# Editing a minibinder against Clp protease

The target is Clp protease from Hamadaea sp.

Target sequence: MPFQRFHTDARQAVVHAQEAARQLGAGQVGPEHLLLGLLDSPDGIARRILARHGLTRLSAYEMIRRNGLDAQALAAIGIDLAAVRDKVEATFGPGVLDGPGPVRGRLGFAPAAKKVLELSLREAIRLKHDHISDGHLLLALIREGGTAVDVLRSASIDPEALRDEVVAAL

Starting binder sequence: NKVSFKFRILILPFFTPPPSPRTIRRLIKEAKKLIKMVTDEEDKEVAKLILKLLKYELKEVEEEEKKQ

Predicted starting complex, target first:
Amino acid sequence: MPFQRFHTDARQAVVHAQEAARQLGAGQVGPEHLLLGLLDSPDGIARRILARHGLTRLSAYEMIRRNGLDAQALAAIGIDLAAVRDKVEATFGPGVLDGPGPVRGRLGFAPAAKKVLELSLREAIRLKHDHISDGHLLLALIREGGTAVDVLRSASIDPEALRDEVVAAL
Amino acid sequence: NKVSFKFRILILPFFTPPPSPRTIRRLIKEAKKLIKMVTDEEDKEVAKLILKLLKYELKEVEEEEKKQ
């Protein structure tokens, strides 16, 4: 099995997650966007298995978008987005929120998403694999247990049953 | 934990558009330091996998530059 093919699938899922986060207006790539990236990978193990459980890219996107509207509802009750931006830039330096922009580049990763990327390596090690595939990213999302798993539960998908099926396919 | 944080930083360039060969070589040096520092067996295996992936990425980036 070519090492490059499996590695390419995982990288492409992360590239798609960047685009998904931009489409949703997010400031950072989160685990929910990594889930969308997996669903955008047409030949991936993760997309195939998620589809068998009834999760489509469209349904996951709508679930995640709805959660973003809940965050916007909090903003409507008095959170000043300009003031939040000013505090972030004062803390982390000017331009941190502007580059990469939607046109010029990529968003940074939220701490939870960075944890998911590390966990994908640990899942590969646990399974005694010398590569990282989109399947390992899905296992990592399940293991992290955050916003991507919230989407799975909203879709009535048992994360443990999904995990066992992914392990069997790898 | 501090080891997990370093792993997260070291693998980001691998999952995004590749950085320059100079940057990748610096990350390889950091991964080698981590292999020597870590005592947990799983952490050591993760660091070795990171090193393997970084070496692979360096080879790919250098091959692309030669084609230019």
């Amino acid at each position: 099995m070519p090492f490059q093919r499996f590695h390419t699938d995982a990288r492409q899922a992360v590239v798609h997650a960047q685009e998904a986060a931009r489409q949703l207006g997010a400031g950072q790539v989160g685990p929910e966007h990594l889930l969308l990236g997996l669903l955008d990978s047409p030949d991936g193990i993760a997309r195939r298995i998620l589809a068998r459980h009834g999760l489509t890219r469209l349904s996951a996107y709508e679930m995640i978008r709805r959660n973003g509207l809940d965050a916007q509802a909090l903003a409507a009750i008095g959170i000043d987005l300009a003031a939040v931006r000013d505090k972030v830039e004062a803390t982390f330096g000017p331009g941190v929120l502007d580059g990469p922009g939607p046109v010029r580049g990529r968003l940074g990763f939220a701490p939870a998403a960075k944890k998911v990327l590390e966990l994908s390596l640990r899942e590969a090690i646990r399974l005694k694999h010398d590569h990282i595939s989109d399947g390992h990213l899905l296992l990592a999302l399940i293991r992290e247990g955050g916003t991507a798993v919230d989407v799975l539960r909203s879709a009535s998908i048992d994360p443990e049953a999904l995990r066992d099926e992914v392990v069997a396919a790898l | 934990n501090k080891v997990s944080f370093k792993f997260r930083i070291l693998i980001l360039p691998f999952f995004t558009p590749p950085p320059s060969p100079r940057t990748i070589r610096r990350l390889i040096k950091e991964a080698k330091k981590l292999i020597k520092m870590v005592t947990d067996e799983e952490d050591k295996e993760v660091a070795k996998l990171i090193l393997k992936l970084l070496k692979y990425e360096l080879k790919e980036v250098e091959e692309e530059e030669k084609k230019q």

All structures and binding changes here are computed predictions, not experimental observations.

## Round 1: E42G

Glu42, in the binder's third helix, forms a salt bridge with the target's Arg122. Would E42G alter predicted binding relative to the starting design, our first parent sequence?

Yes, it is far weaker, and the model cannot place the variant reliably. Glycine removes the charge pairing and tends to loosen helices, and either effect could be responsible. Glu42 stays.

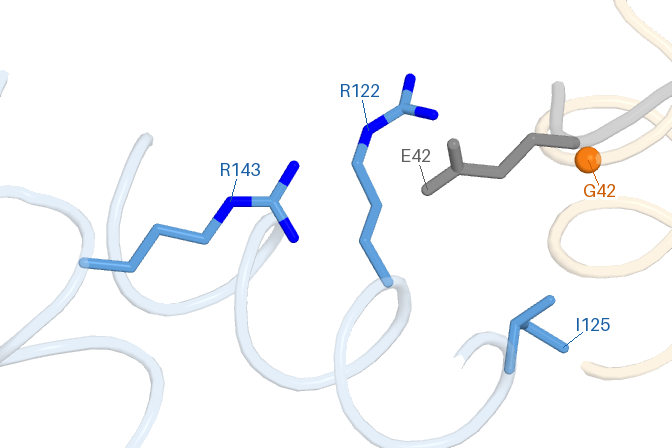
E42G near the target's Arg122, Ile125 and Arg143, with the old side chain gray, the new one orange and target residues blue. These views use one predicted model apiece and draw its polar contacts as dashes; the description keeps to bonds found in a majority of the models.

## Round 2: P17A

Pro17, in a binder loop, rests against the target's Arg106. Is the P17A variant predicted to be a poorer binder than the parent sequence?

No, it is a better one. Alanine only grazes Arg106, and the binder's Tyr56 loses contact with the target's Phe3. These losses do not explain the gain, though a more flexible loop may settle more comfortably. P17A joins the parent sequence.

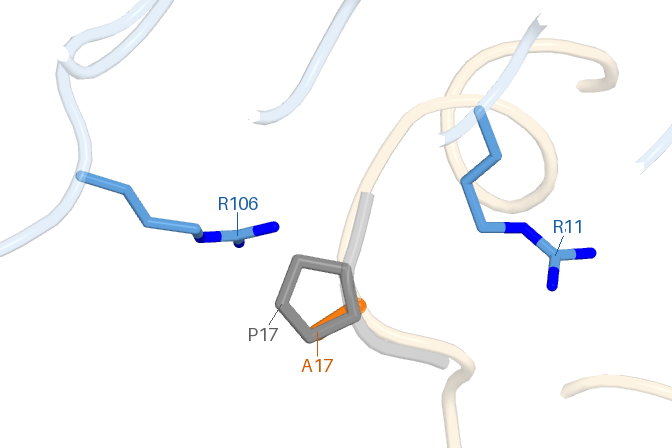
P17A beside the target's Arg11 and Arg106.

## Round 3: E45W

Glu45, in the binder's third helix, lies against the target's Ile125. How would E45W change modelled engagement with the target?

It weakens engagement sharply, leaving no trustworthy binding arrangement. A greasy ring might seem a natural partner for isoleucine, but tryptophan may fit this spot less well than a slender, flexible glutamate. Glu45 is kept.

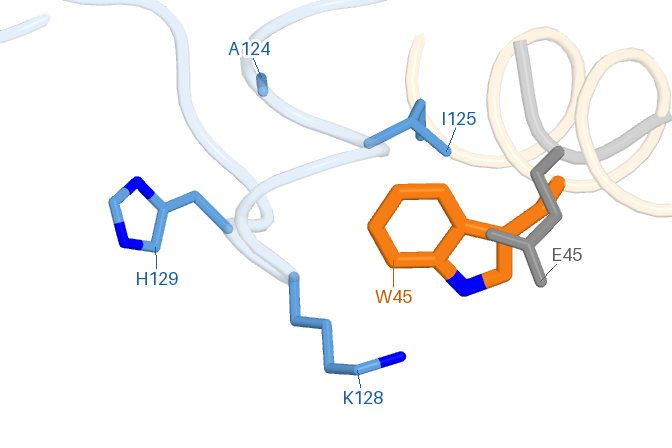
E45W near the target's Ala124, Ile125, Lys128 and His129.

## Round 4: F15A

Phe15, in the binder's first helix, nestles among the target's Val14, Leu117 and Ile132. Does F15A strengthen the binder's predicted hold?

No, the hold becomes much weaker. Of those partners, alanine reaches only Val14. Removing the ring probably leaves a hydrophobic pocket underfilled, so the parent sequence retains Phe15.

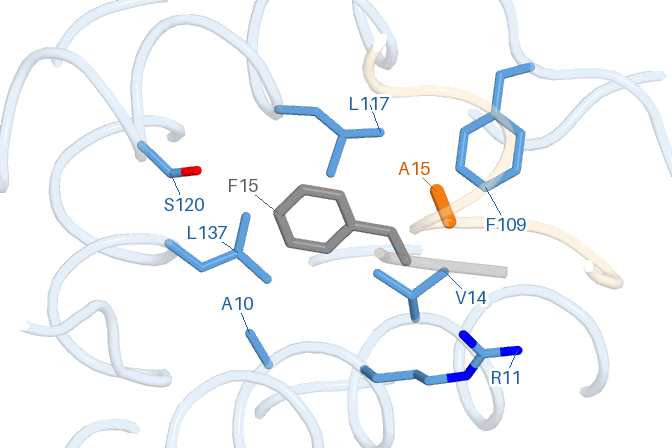
F15A among target residues including Val14, Phe109 and Leu117.

## Round 5: Y56D

Tyr56, in the binder's third helix, has had no steady target contact since P17A. Would Y56D make any difference to predicted binding?

Yes, it becomes far stronger, although aspartate finds no steady partner either. Elsewhere, the binder's Phe7 gains contact with the target's Lys114, while the binder's Arg8 lets go of the target's Lys114, Lys115 and Glu118. The contacts offer no clear explanation, and the benefit may come indirectly from the binder's charge or shape. Y56D is carried forward alongside P17A.

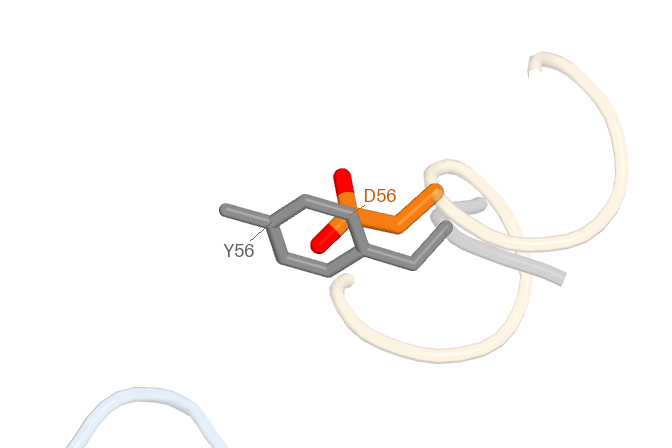
Y56D, with no target residue near enough to be drawn.

## Round 6: S20P

Ser20 sits in a binder loop and makes no lasting contact with the target. Is the S20P variant expected to bind more poorly than the parent sequence?

Yes, it is a poorer binder. Proline has no steady partner either, but the binder's Phe7 and Phe15 lose the target's Lys114 and Leu121, respectively. A stiffer loop may change how the first helix is presented. Ser20 remains.

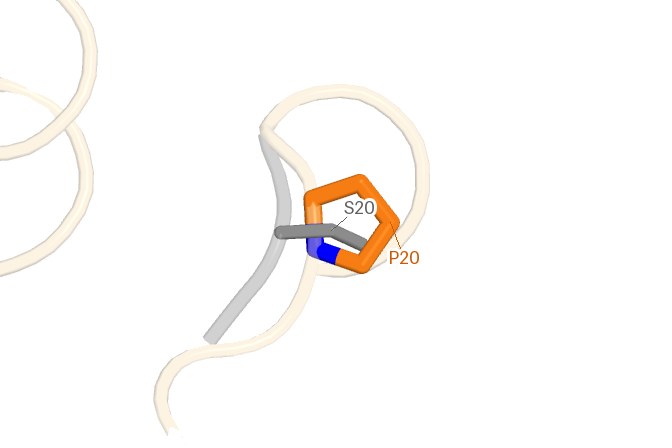
S20P, with no target residue within drawing range.

## Round 7: K52R

Lys52, in the binder's third helix, leans on the target's Asp130 and forms a salt bridge with it. How would K52R affect predicted engagement?

It weakens engagement. The binder shifts, and arginine lies against the target's Arg5 instead of pairing with Asp130. Positive charge alone is apparently not enough, and lysine's reach and small tip may matter too. The edit is dropped.

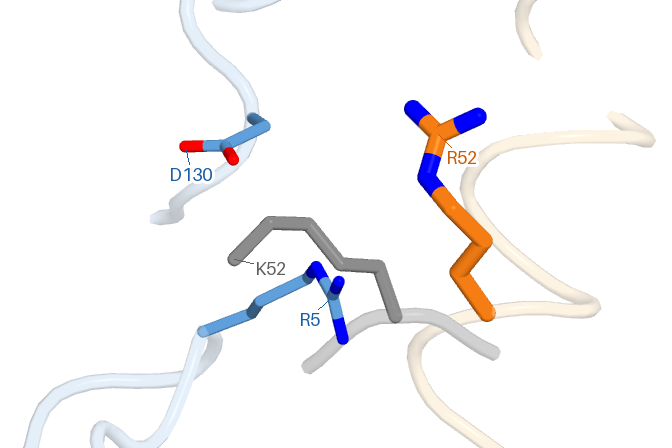
K52R with the target's Arg5 and Asp130.

## Round 8: L53F

Leu53, in the binder's third helix, touches the target's His131 and Ile132. Does L53F tighten the modelled hold?

No, it loosens it greatly. Phenylalanine meets the target's Arg5, Phe6, Leu121, Asp130 and Ile132, but the binder moves and its Phe14 leaves the target's His7. The larger ring seems to gain neighbors at the expense of the overall fit. Leu53 stays.

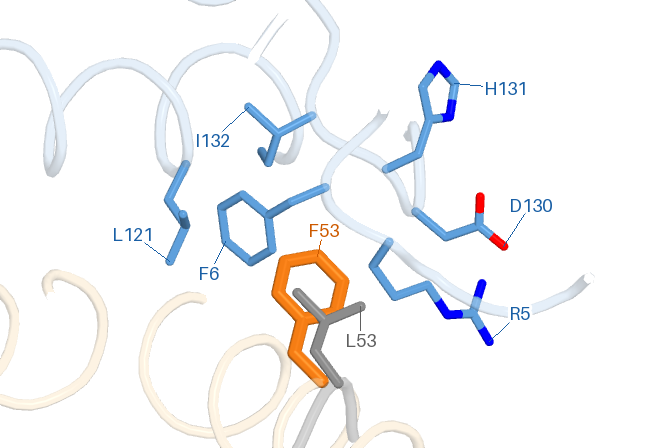
L53F amid the target's Arg5, Phe6, Leu121, Asp130, His131 and Ile132.

## Round 9: E57L

Glu57, in the binder's third helix, lies against the target's His7, hydrogen-bonds to it and forms a salt bridge with the target's Arg11. Would E57L leave predicted binding any different?

Yes, much weaker. The binder repositions, and leucine merely brushes the target's Phe3 and His7. Its hydrocarbon side chain can supply neither polar interaction, which probably accounts for the drop. Glu57 is retained.

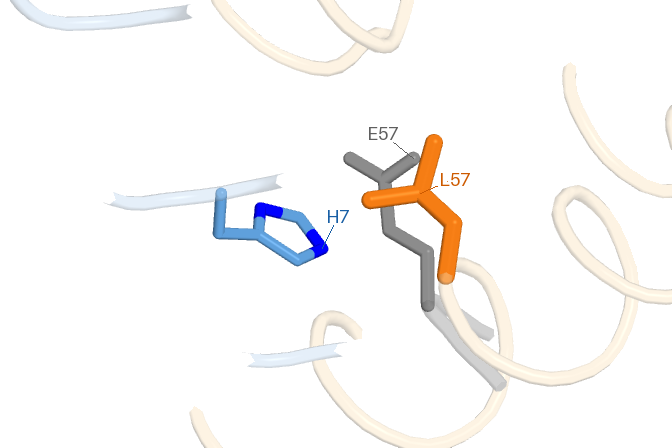
E57L next to the target's His7.

## Round 10: F14M

Phe14, in the binder's first helix, rests on the target's His7 and makes a backbone hydrogen bond to the target's Arg11. Is F14M predicted to give a poorer binder?

Yes, a poorer one. The backbone bond survives, but the His7 contact disappears. Methionine is hydrophobic, yet it may be unable to stand in for a flat ring against histidine. The parent sequence is unchanged.

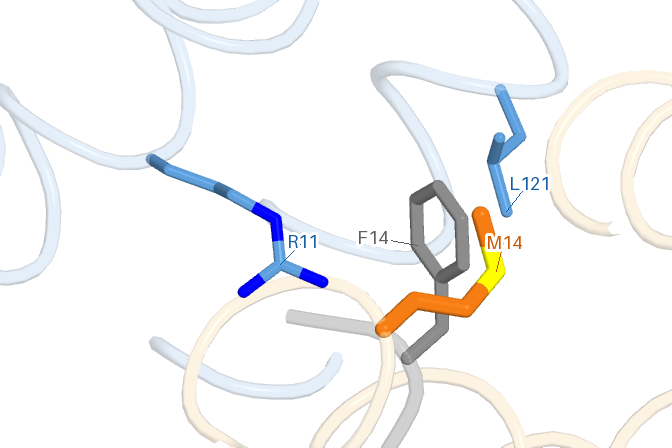
F14M with the target's Arg11 and Leu121.

## Round 11: K52H

The binder's Lys52 still pairs with the target's Asp130. What would K52H do to computed engagement?

It weakens engagement severely. In a shifted complex, histidine touches and hydrogen-bonds to the target's Arg5. Like arginine, it gives up Asp130, and being shorter and mostly uncharged may make it an even less suitable substitute. Lys52 stays.

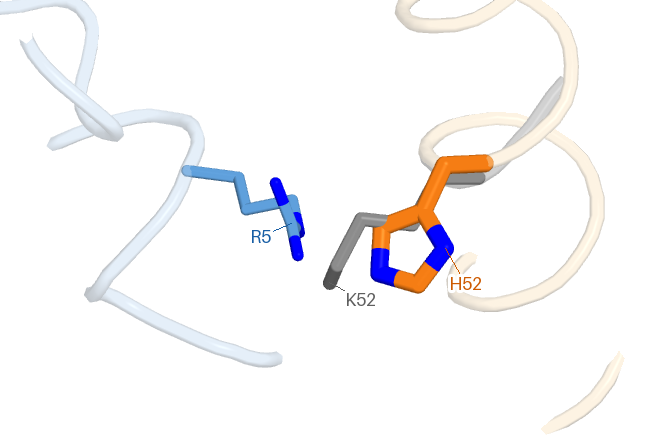
K52H beside the target's Arg5.

## Round 12: F15N

In the current parent sequence, the binder's Phe15 contacts the target's Val14, Leu117, Leu121 and Ile132. Does F15N strengthen predicted binding?

No, binding falls steeply, and no dependable complex emerges. Asparagine probably both underfills the pocket and brings a polar amide into oily surroundings. The edit is set aside.

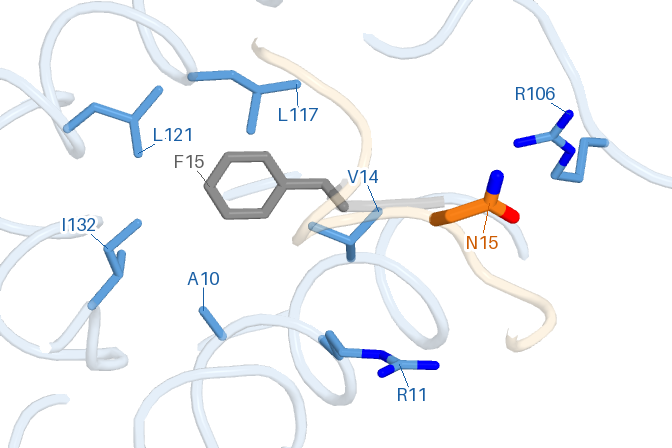
F15N among target residues including Val14, Leu117, Leu121 and Ile132.

## Round 13: F14A

The binder's Phe14 offers its ring to the target's His7 and its backbone to the target's Arg11. Would F14A change how strongly the binder is expected to bind?

Yes, it binds more weakly. As with methionine, the Arg11 bond persists while the His7 contact goes. Losing the same contact with such different side chains suggests that the ring itself contributes. Phe14 is kept.

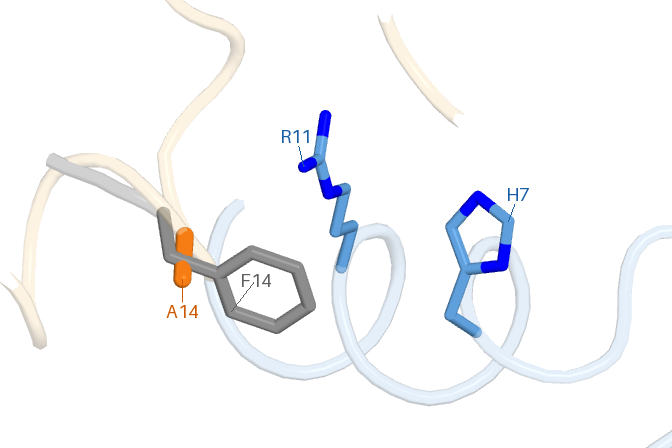
F14A with the target's His7 and Arg11.

## Round 14: F15Y

F15Y adds a hydroxyl to the binder ring that sits among the target's Val14, Leu117, Leu121 and Ile132. Is this variant a poorer binder in the model?

Yes, far poorer. Tyrosine touches the target's Ala10, Val14 and Leu117 and hydrogen-bonds to its Ser120, but the binder shifts and the ring loses Leu121 and Ile132. Together with alanine and asparagine, this points to a pocket that needs a closely fitting, nonpolar occupant. Phe15 remains.

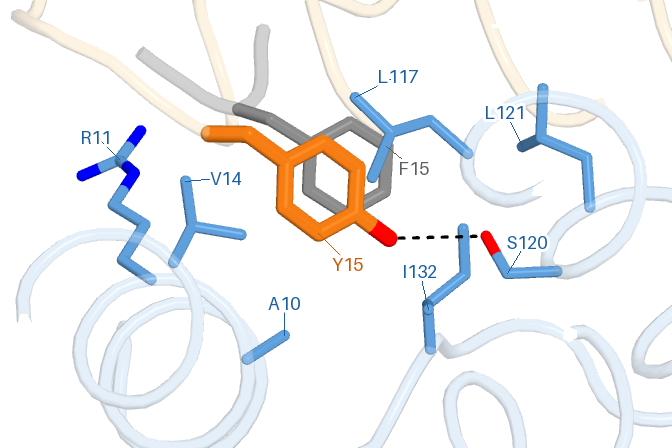
F15Y among target residues including Val14, Leu117, Ser120, Leu121 and Ile132.

## Round 15: V46W

Val46, in the binder's third helix, fits against the target's Leu121, Arg122 and Ile125. How would V46W alter predicted engagement?

It weakens engagement drastically, and the binder's position becomes uncertain. Valine probably fills the available space already, leaving no room for tryptophan's double ring. Val46 stays.

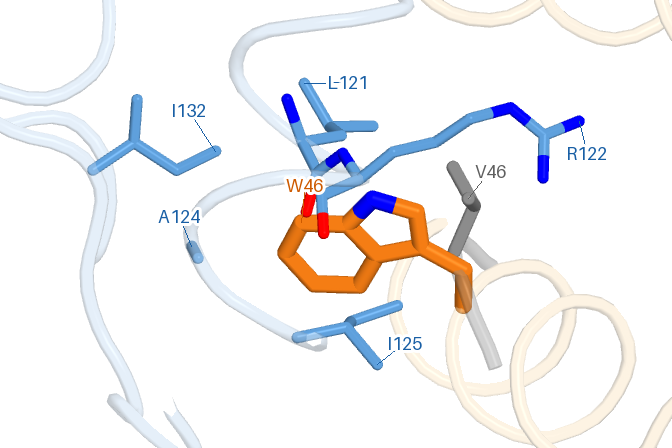
V46W near target residues including Leu121, Arg122 and Ile125.

## Round 16: F14Q

F14Q puts an amide side chain where the binder's Phe14 meets the target's His7 and bonds through its backbone to Arg11. Does it improve the modelled hold?

No, the hold is far weaker, with no convincing placement on the target. Methionine and alanine cost less, so glutamine's polarity may add a penalty beyond the missing ring. The edit is not kept.

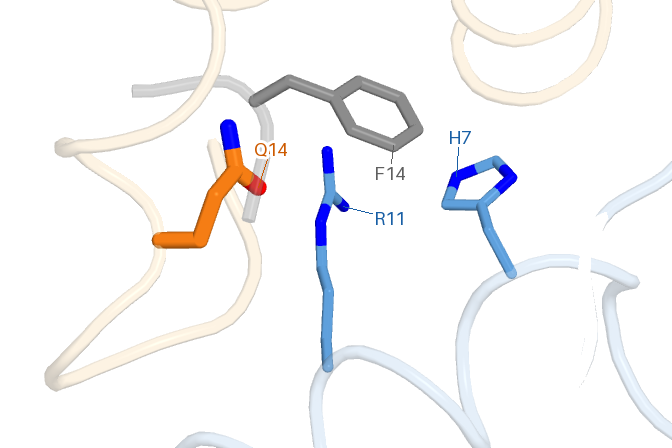
F14Q near the target's His7 and Arg11.

## Round 17: E45T

The binder's Glu45 still lies along the target's Ile125. Would E45T make the predicted binding any different?

Yes, much weaker. Threonine hardly reaches Ile125, and the binder slips into another position. Since both a larger and a smaller replacement fare badly, glutamate's length, charge or comfort in a helix may matter, though these edits cannot tell them apart. Glu45 is retained.

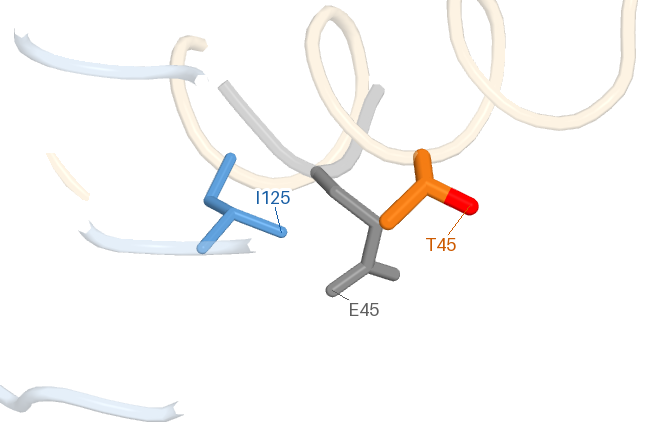
E45T beside the target's Ile125.

## Round 18: F7L

Phe7, in the binder's first helix, lies against the target's Lys114 and Glu118. Is the F7L variant predicted to be a poorer binder?

Yes, by a wide margin. The binder moves, and leucine only skims the target's Glu118 and Arg122. A broad ring probably covers the hydrocarbon stems of the charged target residues better than leucine can. Phe7 stays.

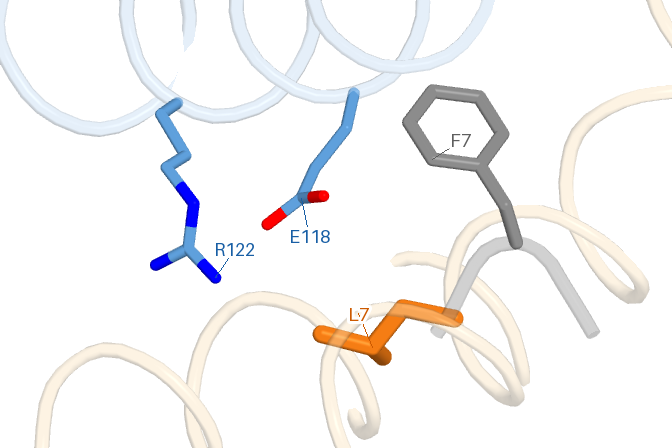
F7L with the target's Glu118 and Arg122.

## Round 19: E57S

The binder's Glu57 bridges the target's His7 and Arg11. How would E57S change computed engagement?

It weakens engagement greatly. The binder shifts, and serine touches the target's Phe3 instead. Polar serine, like nonpolar leucine, loses both partners, suggesting that this site needs glutamate's reach and negative charge. Glu57 remains.

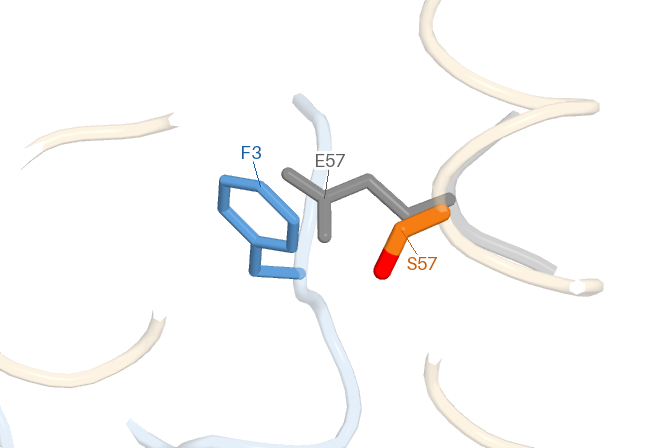
E57S next to the target's Phe3.

## The resulting design and what the target favors

The best design is P17A/Y56D, predicted to bind far better than the starting design, with a confidently modelled interface.

Final binder sequence: NKVSFKFRILILPFFTAPPSPRTIRRLIKEAKKLIKMVTDEEDKEVAKLILKLLKDELKEVEEEEKKQ

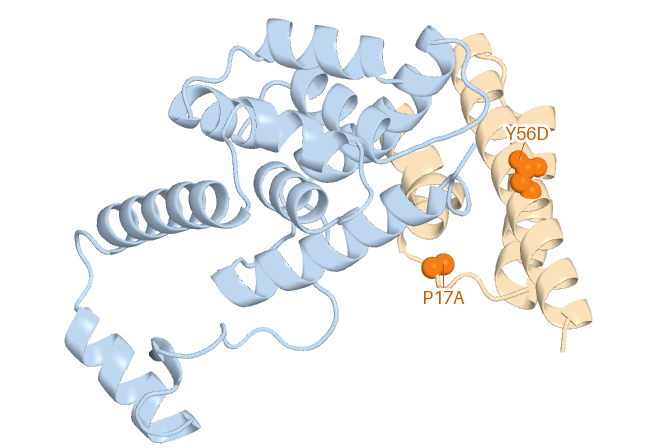
The whole final complex, with the target pale blue, the binder pale orange and the side chains changed by P17A/Y56D as orange spheres.

The predictions favor a closely fitted hydrophobic center built from the binder's first and third helices. Phe15 fills the pocket lined by the target's Val14, Leu117, Leu121 and Ile132, where smaller or more polar replacements are costly. Aromatic rings also suit binder position 7, against the target's Lys114 and Glu118, and position 14, against its His7. Positions 46 and 53 favor the more compact valine and leucine. The binder's Ile11, Leu49 and Ile50 also meet the target's Leu121, and Leu12 meets its Phe109, though these positions are untested.

Around this center, the predictions favor specific charge pairs: binder Glu42 with target Arg122, binder Lys52 with target Asp130, and binder Glu57 with target Arg11 plus a hydrogen bond to His7. Glutamate is also preferred at binder position 45, beside the target's Ile125. Binder positions with little direct contact matter too, with alanine favored over proline at 17, serine over proline at 20, and aspartate over tyrosine at 56.

The changes to avoid, according to the model, are extra bulk at binder positions 45, 46 and 53, polar groups at 14 and 15, loss of the aromatic rings, and any swap that breaks those charge pairs, even one as mild as lysine to arginine.